# Exploring a nanobody against a SUKH-1 protein

The target is an SMI1 / KNR4 family (SUKH-1) protein from Chishuiella changwenlii.

Target sequence: MNILQDLEEEFGFVYPEIYKQLYHHKMLDWGETSLNWIGKTFPKLQENPPFLLYSYDFELINPKDILESIKELKTDAENGEIKLDYKYIPFGKTAGGDLYVFQIDLEINNDIPIVFLPHDEDSAEILAKNLQDFTFRQLLESLTEIDEYSTFYNQDEKQLKANLIAQLKTHESYLKPHWIGILKEIYSKDIFKYSYDLPNGSKEEGEGLLTFNELDSLLEKEIGFNNLNESYQFRP

Starting nanobody, numbered sequentially along the chain: QVQLVESGGGLVQAGGSLRLSCAASGSISRARVMGWYRQAPGKQRELVAAIKRSGKINYADSVKGRFTLSRDNAKNTVYLQMNSLKPEDTAVYYCNVIKNGNYWGQGTQVTVSS

Computed backbone of the complex, before any changes:
Amino acid sequence: MNILQDLEEEFGFVYPEIYKQLYHHKMLDWGETSLNWIGKTFPKLQENPPFLLYSYDFELINPKDILESIKELKTDAENGEIKLDYKYIPFGKTAGGDLYVFQIDLEINNDIPIVFLPHDEDSAEILAKNLQDFTFRQLLESLTEIDEYSTFYNQDEKQLKANLIAQLKTHESYLKPHWIGILKEIYSKDIFKYSYDLPNGSKEEGEGLLTFNELDSLLEKEIGFNNLNESYQFRP
Amino acid sequence: QVQLVESGGGLVQAGGSLRLSCAASGSISRARVMGWYRQAPGKQRELVAAIKRSGKINYADSVKGRFTLSRDNAKNTVYLQMNSLKPEDTAVYYCNVIKNGNYWGQGTQVTVSS
């Protein structure tokens, strides 16, 4: 039984090939999200991390749970809470209930944009032109501010670095070759402190593997960041 | 794009309290830094308090222990609770968000009478 094929048939769309490959390679399974997932399931995933296990504010929606998420969005649209013209297929969420979705109706040349849908706001945000670019963006964004207790399920710095290396190994087949080189170089560094300017010239401190300026430069060069940070109103 | 609207300013006696609110259009949960600045007549705009995505907060020394910055991602709002107000706190208070750009509100006047 192929759950993705069933969803495609029921809702009349086609998943991007990279997402189908993730499914076939068992990358779309974070296990049961039961009580105590951190204690019981997460340790089993650490050595061979599934899709984006170690990324900021992202939780995978396992394929078996996608149907319920689609039906909730369809109900919201039918009730006039979401504009009816948009076709969203969820694949991820935040702890706060926001959604990461494929926006099927904006497909151009086999690129299906990745969109962020806040649960309590009127504006959606385009994050990437496709899932491959989103994957690279998501791998980078959590490296700019690494908190020793919060960023990757309260792991210490040594384990955090090991987790990032393990995740790169499981994700290499889904990334452009030179992106792998970029990530390897970033991961080879020790976690470092940096400062950045606030608007009045005062300084704020960050600590990570990547500065905000370096992140912005990489995203612009590699995925066209300035063209991606568009918002649109998806609620009346 | 992020648009910011401040509210909660006004006239208050020394020792009193005010709560400033900054409502944002667009998600503030993805903001890198957000906070409050103030500008008294004839002075430069200065930082009052800023909160990072991690939840860490940096306060100006002149307001530590008296002001509390918080945010409510569900309401897309940033708050500044100002207690034990002094006449030197009199200023226009501006909300600021740093995300994919640098966004400012229009400001709200706070006046503390002696």
């Amino acid at each position: 039984m192929n759950i993705l094929q069933d969803l495609e048939e029921e809702f009349g769309f086609v998943y991007p090939e990279i997402y189908k490959q993730l499914y076939h390679h068992k990358m779309l399974d974070w296990g049961e999200t039961s009580l105590n997932w951190i204690g019981k399931t997460f340790p089993k995933l650490q050595e061979n991390p599934p899709f984006l296990l170690y990324s900021y504010d992202f939780e995978l929606i396992n394929p078996k749970d996608i149907l319920e998420s689609i039906k909730e969005l369809k109900t919201d649209a039918e009730n006039g809470e979401i504009k009816l013209d948009y076709k969203y297929i969820p694949f991820g969420k935040t702890a706060g209930g926001d959604l990461y979705v494929f926006q099927i109706d904006l497909e151009i040349n086999n690129d299906i944009p990745i969109v962020f849908l806040p649960h309590d706001e009127d504006s959606a945000e385009i994050l990437a032109k496709n899932l491959q670019d989103f994957t690279f963006r998501q791998l980078l964004e959590s490296l700019t501010e690494i908190d020793e207790y919060s960023t990757f399920y309260n792991q210490d710095e040594k384990q955090l670095k090991a987790n990032l290396i393990a995740q790169l190994k499981t994700h290499e087949s889904y990334l452009k070759p030179h992106w792998i080189g970029i990530l390897k170089e970033i991961y080879s560094k020790d976690i470092f402190k940096y400062s950045y300017d606030l608007p009045n010239g005062s300084k704020e401190e960050g600590e990570g593997l990547l500065t905000f300026n370096e992140l912005d430069s990489l995203l612009e060069k590699e995925i066209g960041f300035n063209n991606l940070n568009e918002s649109y109103q998806f609620r009346p | 794009q992020v648009q910011l609207v401040e509210s909660g300013g006004g006239l208050v006696q020394a020792g009193g309290s005010l709560r400033l609110s900054c409502a944002a259009s667009g998600s503030i949960s993805r903001a890198r830094v957000m906070g409050w600045y103030r500008q008294a007549p004839g002075k430069q705009r200065e930082l009052v308090a800023a909160i990072k995505r991690s939840g860490k907060i940096n306060y100006a020394d002149s307001v530590k222990g008296r002001f509390t910055l918080s945010r409510d991602n569900a309401k897309n709002t940033v708050y500044l609770q100002m207690n034990s107000l002094k006449p030197e706190d009199t200023a226009v208070y501006y909300c600021n968000v740093i995300k994919n750009g640098n966004y400012w509100g229009q400001g709200t006047q706070v006046t503390v009478s002696s």

Every structure and binding outcome here comes from computation, with nothing measured in the laboratory.

## 1. V33→A/K52→R

The binder's V33, in CDR1, rests against target Y196 and L198. Its K52, in CDR2, forms a salt bridge with target E145, lies along E204 and hydrogen-bonds to the E205 backbone. Is V33→A/K52→R predicted to bind better, worse or equivalently?

Result: Worse, and the variant cannot be placed reliably on the target. Alanine may leave a hydrophobic gap, or arginine may not fit the lysine's site; the pair does not reveal which. The starting sequence remains the working design.

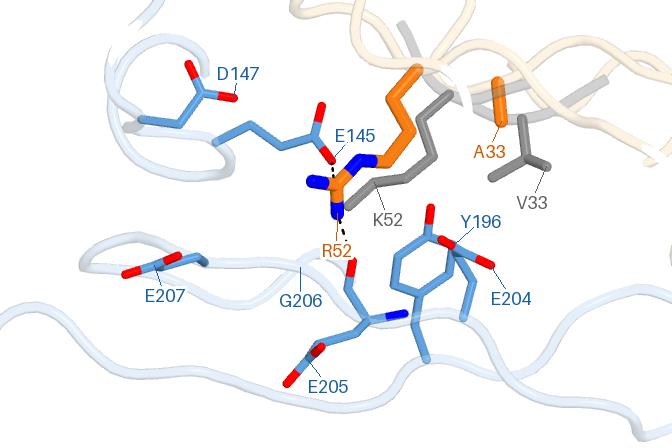
V33→A/K52→R near target E145, Y196, E204 and E205, with old side chains gray, new ones orange and target residues blue. Throughout, dashed lines are the polar contacts of just the one model drawn; a bond that most other predictions lack is treated as absent in the text.

## 2. R30→K

R30, in the binder's CDR1, contacts target F116 and L127 and forms salt bridges with E125 and E141, close to the like-charged R137. Is R30→K expected to bind worse than the working design?

Result: No, about the same, and it is not kept. Lysine loses both salt bridges but touches target F116 and hydrogen-bonds to Y100, while binder G26 gains a backbone bond to target S123. These gains may offset the loss.

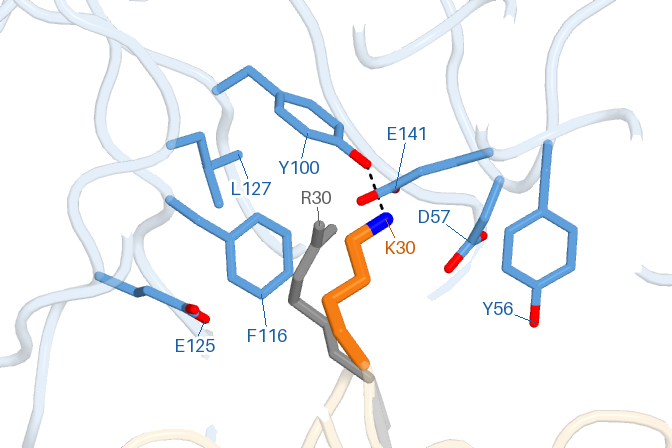
R30→K with target Y100, F116, E125 and E141.

## 3. N58→L

The binder's N58, in CDR2, hydrogen-bonds to target E204. How does N58→L fare in the prediction?

Result: About equally, so asparagine stays. Leucine leans on target E204 without the hydrogen bond, and small gains and losses appear elsewhere. That bond seems dispensable.

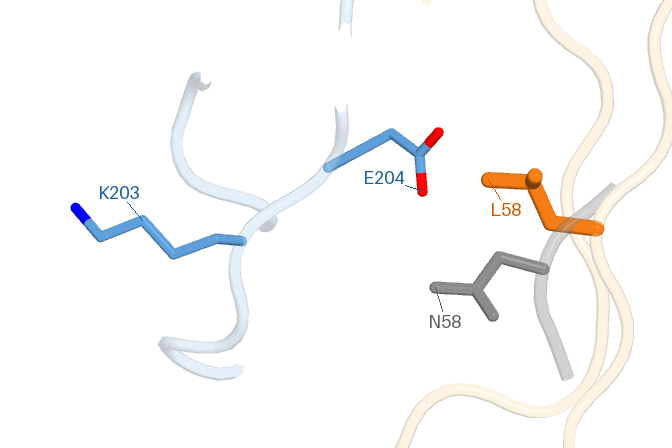
N58→L beside target K203 and E204.

## 4. S27→N/R53→N

Binder S27, in CDR1, makes a backbone hydrogen bond to target E121, and R53, in CDR2, lies against target Y56. What would you anticipate from S27→N/R53→N?

Result: Essentially no predicted change, and neither replacement is kept. N27 bonds to the backbone of target S123 and N53 to Y56, while binder N76 loses its bond to target E121. The variant appears to trade contacts of similar value.

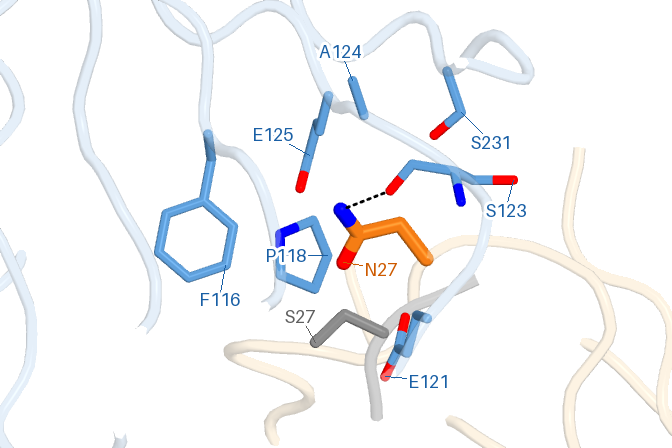
S27→N near target E121, S123 and E125.

## 5. R32→Y

The binder's R32, in CDR1, lies against F212 and forms a salt bridge with D216, both on a target helix. Is R32→Y better, worse or equivalent in the model?

Result: Much worse, with no dependable binding arrangement, so arginine stays. It offers a long stalk for the aromatic ring and a positive tip for the aspartate. Tyrosine probably fails to serve both.

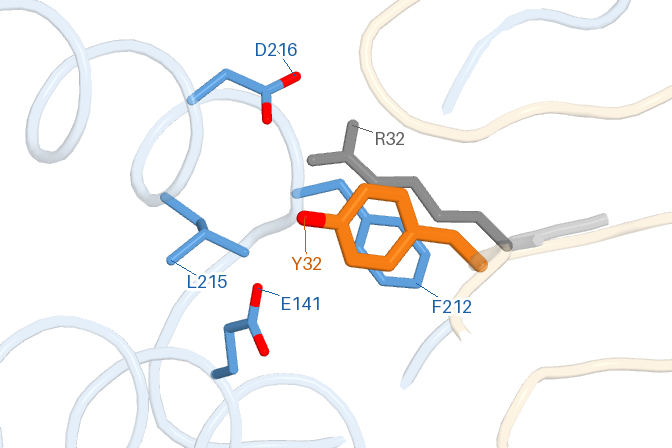
R32→Y with target F212, L215 and D216.

## 6. S29→T/I98→V

Binder S29, in CDR1, only grazes target F116, while I98, in CDR3, contacts target L198 and P199. Is S29→T/I98→V predicted to weaken binding?

Result: No, it binds about the same and is set aside. T29 sits against target F116 and hydrogen-bonds to E121, but the shorter V98 reaches only P199, and binder N76 loses its bond to target E121. Gains and losses may cancel.

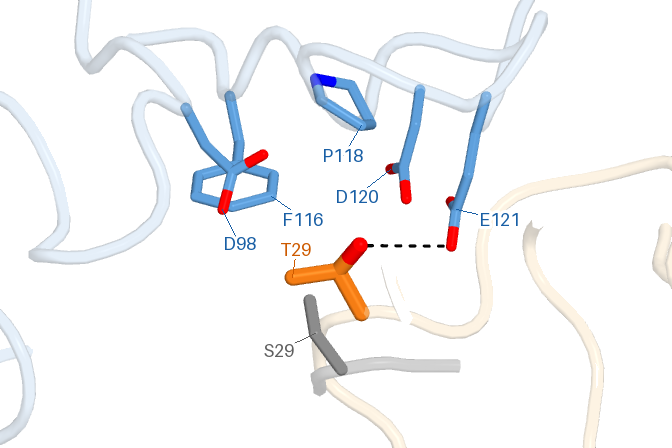
S29→T near target F116 and E121.

## 7. R30→Y/I98→L

Binder R30 pairs with target E125 and E141 and touches F116 and L127, near R137. Binder I98 rests on target L198 and P199. How does R30→Y/I98→L compare with the working design?

Result: It is predicted to fare far better and becomes the working design. Y30 settles among target Y56, L127, R137 and E141 and hydrogen-bonds to Q138. L98 meets target Y196, and binder S27 and S29 now bond to target E125, although binder K52 loses its salt bridge.

A neutral ring plausibly fills the site around position 30 while removing the repulsion from target R137. The two replacements arrive together, so neither can take the credit alone.

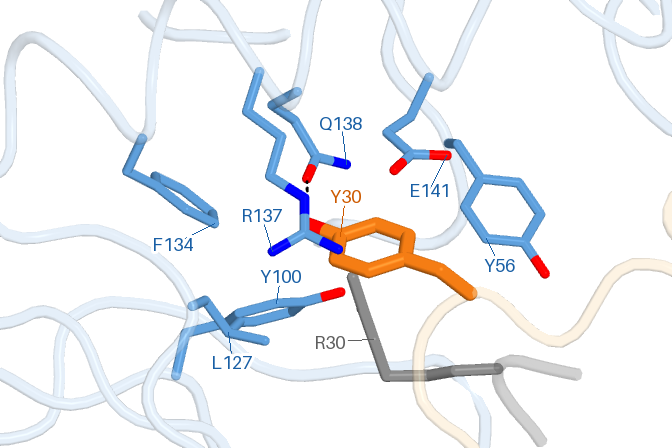
R30→Y among target Y56, L127, R137, Q138 and E141.

## 8. S29→A/S54→I

Binder S29 now touches target F116 and bonds to E125, and S54, in CDR2, bonds to target D147. What outcome would you expect from S29→A/S54→I?

Result: Essentially no change in predicted binding, so both serines stay. A29 still touches target F116, I54 lies against E145 and D147, and binder K52 regains its salt bridge to target E145. These contacts may make up for the lost hydrogen bonds.

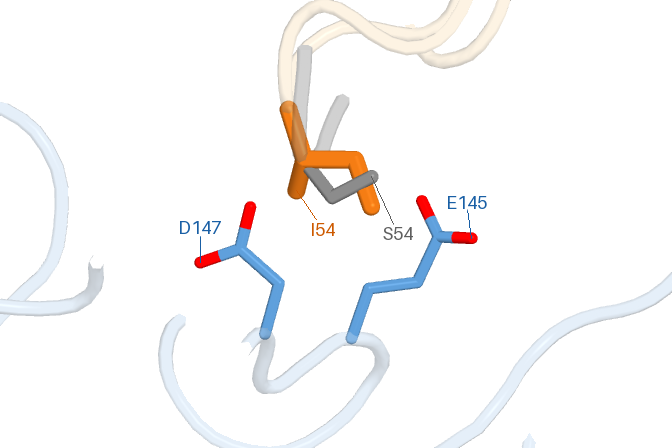
S54→I beside target E145 and D147.

## 9. G26→F

The binder's G26, in CDR1, only brushes target E121, D122 and S123. Is G26→F a better, worse or equivalent binder by computation?

Result: Much worse, and glycine stays. The ring finds little to touch, and contacts are lost between binder S27 and target E125, binder Y30 and target Y56, and binder R53 and the target E141 backbone. The loop may need glycine's small size or flexibility to seat properly.

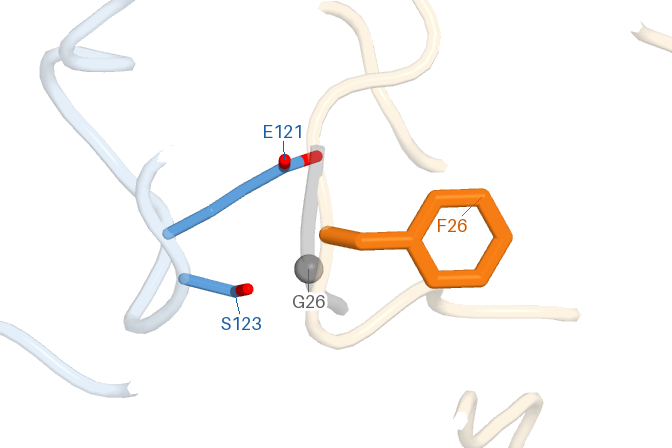
G26→F near target E121 and S123.

## 10. K52→H

Binder K52 lies along target E204 and hydrogen-bonds to the E205 backbone. Is K52→H expected to bind worse than the working design?

Result: Yes, far worse, and no trustworthy complex emerges. Histidine is shorter and mostly uncharged, probably a poor match for this acidic patch. The variant carrying arginine here also declines, though with a second replacement, so charge alone may not suffice. Lysine stays.

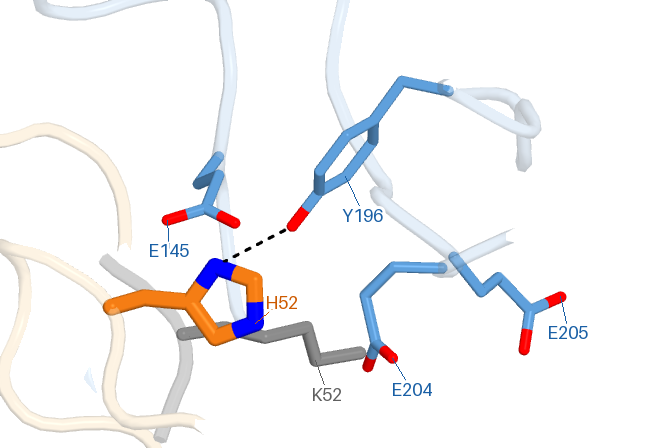
K52→H with target E145, E204 and E205.

## 11. S29→R/N100→Q

Binder S29 contacts target F116 and E125, while N100, in CDR3, scarcely reaches target F225 and N229. How does S29→R/N100→Q fare?

Result: It fares better in the prediction, and both replacements enter the working design. R29 reaches target Y56, F116 and L127, forms a salt bridge with D57 and hydrogen-bonds to Y100. Binder Q100 rests on target F225. Extra reach at either position could explain the gain.

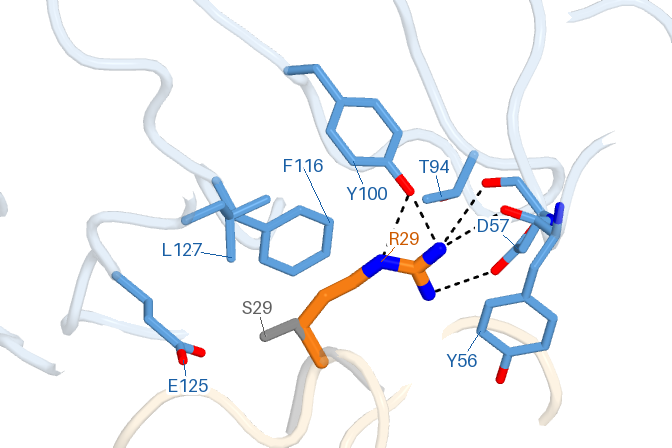
S29→R with target Y56, D57, Y100, F116 and L127.

## 12. Y30→W/N58→G

Binder Y30 sits among target Y56, L127, R137 and E141 and bonds to Q138. Binder N58 now has only a faint contact with target E204. What would you anticipate from Y30→W/N58→G?

Result: A predicted decline, so neither is kept. W30 adds contact with target F134 but loses the Q138 hydrogen bond, binder R29 loses target L127, and G58 makes no lasting contact. The larger ring may crowd its neighbor, though glycine could also loosen CDR2.

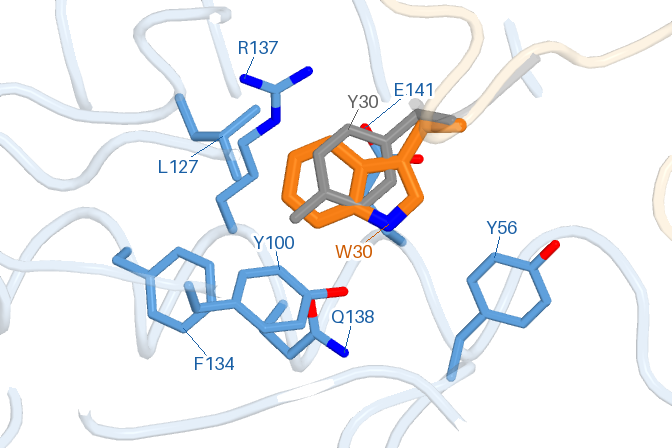
Y30→W among target L127, F134, R137 and Q138.

## 13. Y30→L/R32→P

Binder Y30 occupies its site beside target Q138, and R32 engages target F212 and D216. Is Y30→L/R32→P predicted to be better, worse or equivalent?

Result: Much worse, with no reliable placement on the target, and it is dropped. Leucine lacks the ring and hydroxyl, while proline removes the charge and constrains the backbone. Either could be responsible.

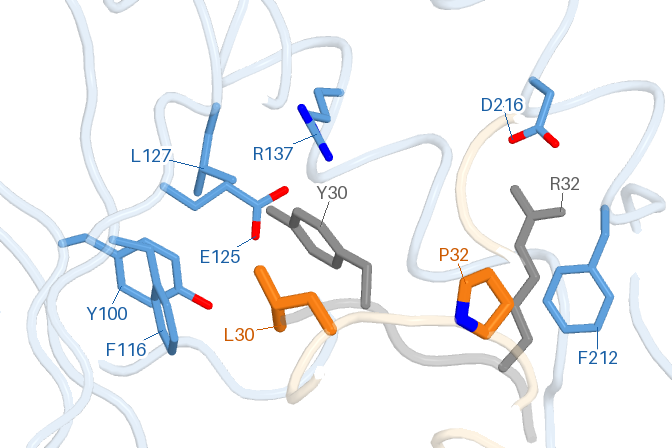
Y30→L/R32→P with target L127, R137, F212 and D216.

## 14. Y30→F/L98→I

The binder's Y30 hydrogen-bonds to target Q138, and its L98 lies against target Y196. Does the model expect Y30→F/L98→I to bind worse?

Result: Yes, far worse, so the working design stands. F30 keeps the ring's neighbors but cannot make the hydrogen bond. I98 touches target P199 instead of Y196, and binder G26, R45 and N96 lose contacts too. The hydroxyl, leucine's shape or both seem to matter.

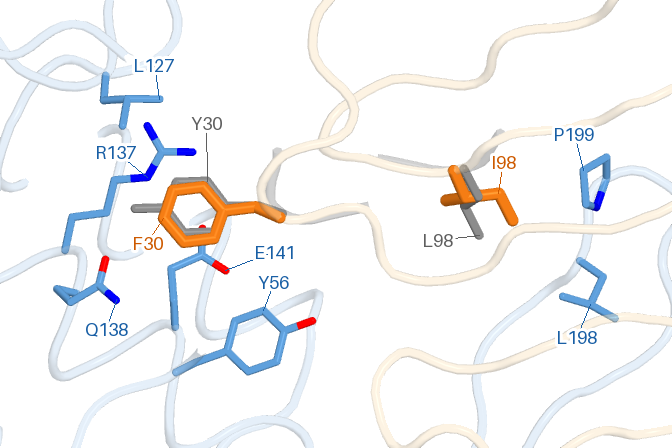
Y30→F/L98→I with target Y56, Q138, L198 and P199.

## 15. R29→Q

Binder R29 touches target Y56, F116 and L127, pairs with D57 and hydrogen-bonds to Y100. How does R29→Q fare against the working design?

Result: It is predicted to fare better and is carried forward. Q29 keeps only the target Y100 bond and the F116 contact, while binder R53 regains contact with target E145. The salt bridge thus appears unnecessary. A smaller, neutral side chain may fit more comfortably, but the contacts alone do not explain the gain.

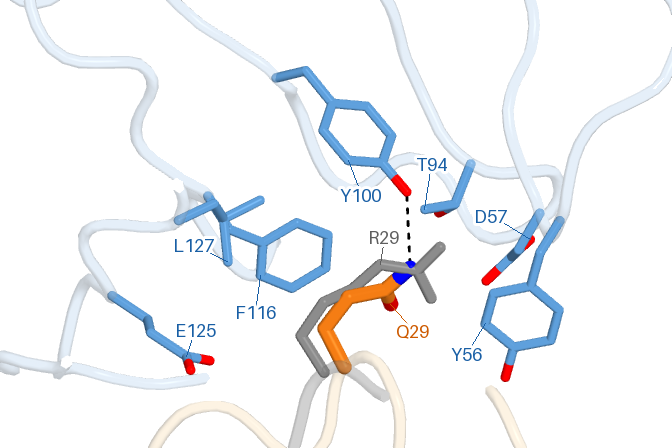
R29→Q with target D57, Y100 and F116.

## 16. S27→D/Y30→W

Binder S27 touches target F116 and hydrogen-bonds to E125, and Y30 retains its site and its bond to target Q138. What would you expect from S27→D/Y30→W?

Result: A steep predicted decline, with no credible docked structure, and neither replacement is kept. Aspartate may repel target E125, and tryptophan may be too bulky, as the other variant carrying it also suggests. Their effects cannot be separated.

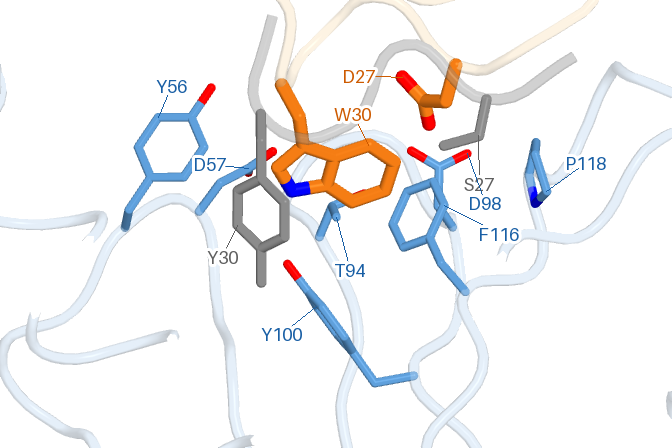
S27→D/Y30→W laid onto the earlier design's pose, with target Y56, D57, Y100 and F116.

## The resulting design

The best design is variant 15, which differs from the start by S29→Q/R30→Y/I98→L/N100→Q. It is predicted to bind far better, with a confidently modelled interface.

Final sequence: QVQLVESGGGLVQAGGSLRLSCAASGSIQYARVMGWYRQAPGKQRELVAAIKRSGKINYADSVKGRFTLSRDNAKNTVYLQMNSLKPEDTAVYYCNVLKQGNYWGQGTQVTVSS

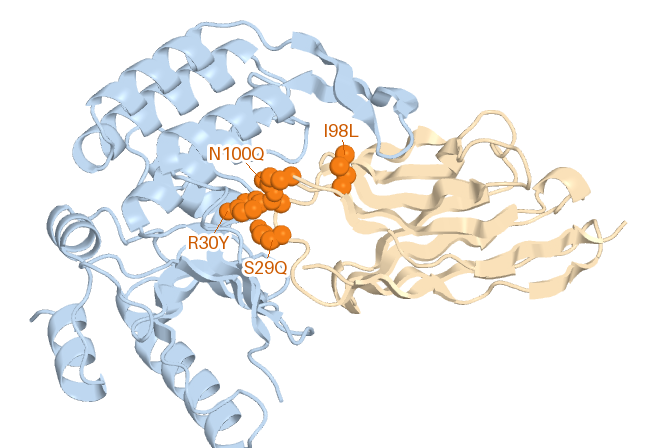
The whole final complex, with the target pale blue, the binder pale orange and side chains that differ from the start as orange spheres.

## What this target wants

In the binder's CDR1, the predictions favor tyrosine at 30, with its ring among target Y56, L127, R137 and E141 and its hydroxyl available to Q138. They favor glutamine at 29, bonding to target Y100, and arginine at 32, spanning target F212 and D216. In CDR2, they favor lysine at 52 beside target E204 and E205.

The binder's hydrophobic V33 and L98 cover the target's Y196, L198 and P199 patch, and its Q100 reaches target F225. The evidence for these three, and for Y30, comes from paired replacements. Binder positions 54 and 58 appear more tolerant.

The clearest things to avoid are phenylalanine at binder position 26, tyrosine at 32 and histidine at 52, each predicted to be very costly alone. Every variant that replaces Y30 also declines, and an acidic residue at 27, next to target E125, is suspect. Overall, the predictions reward side chains that fit their sites more consistently than those that add contacts or salt bridges.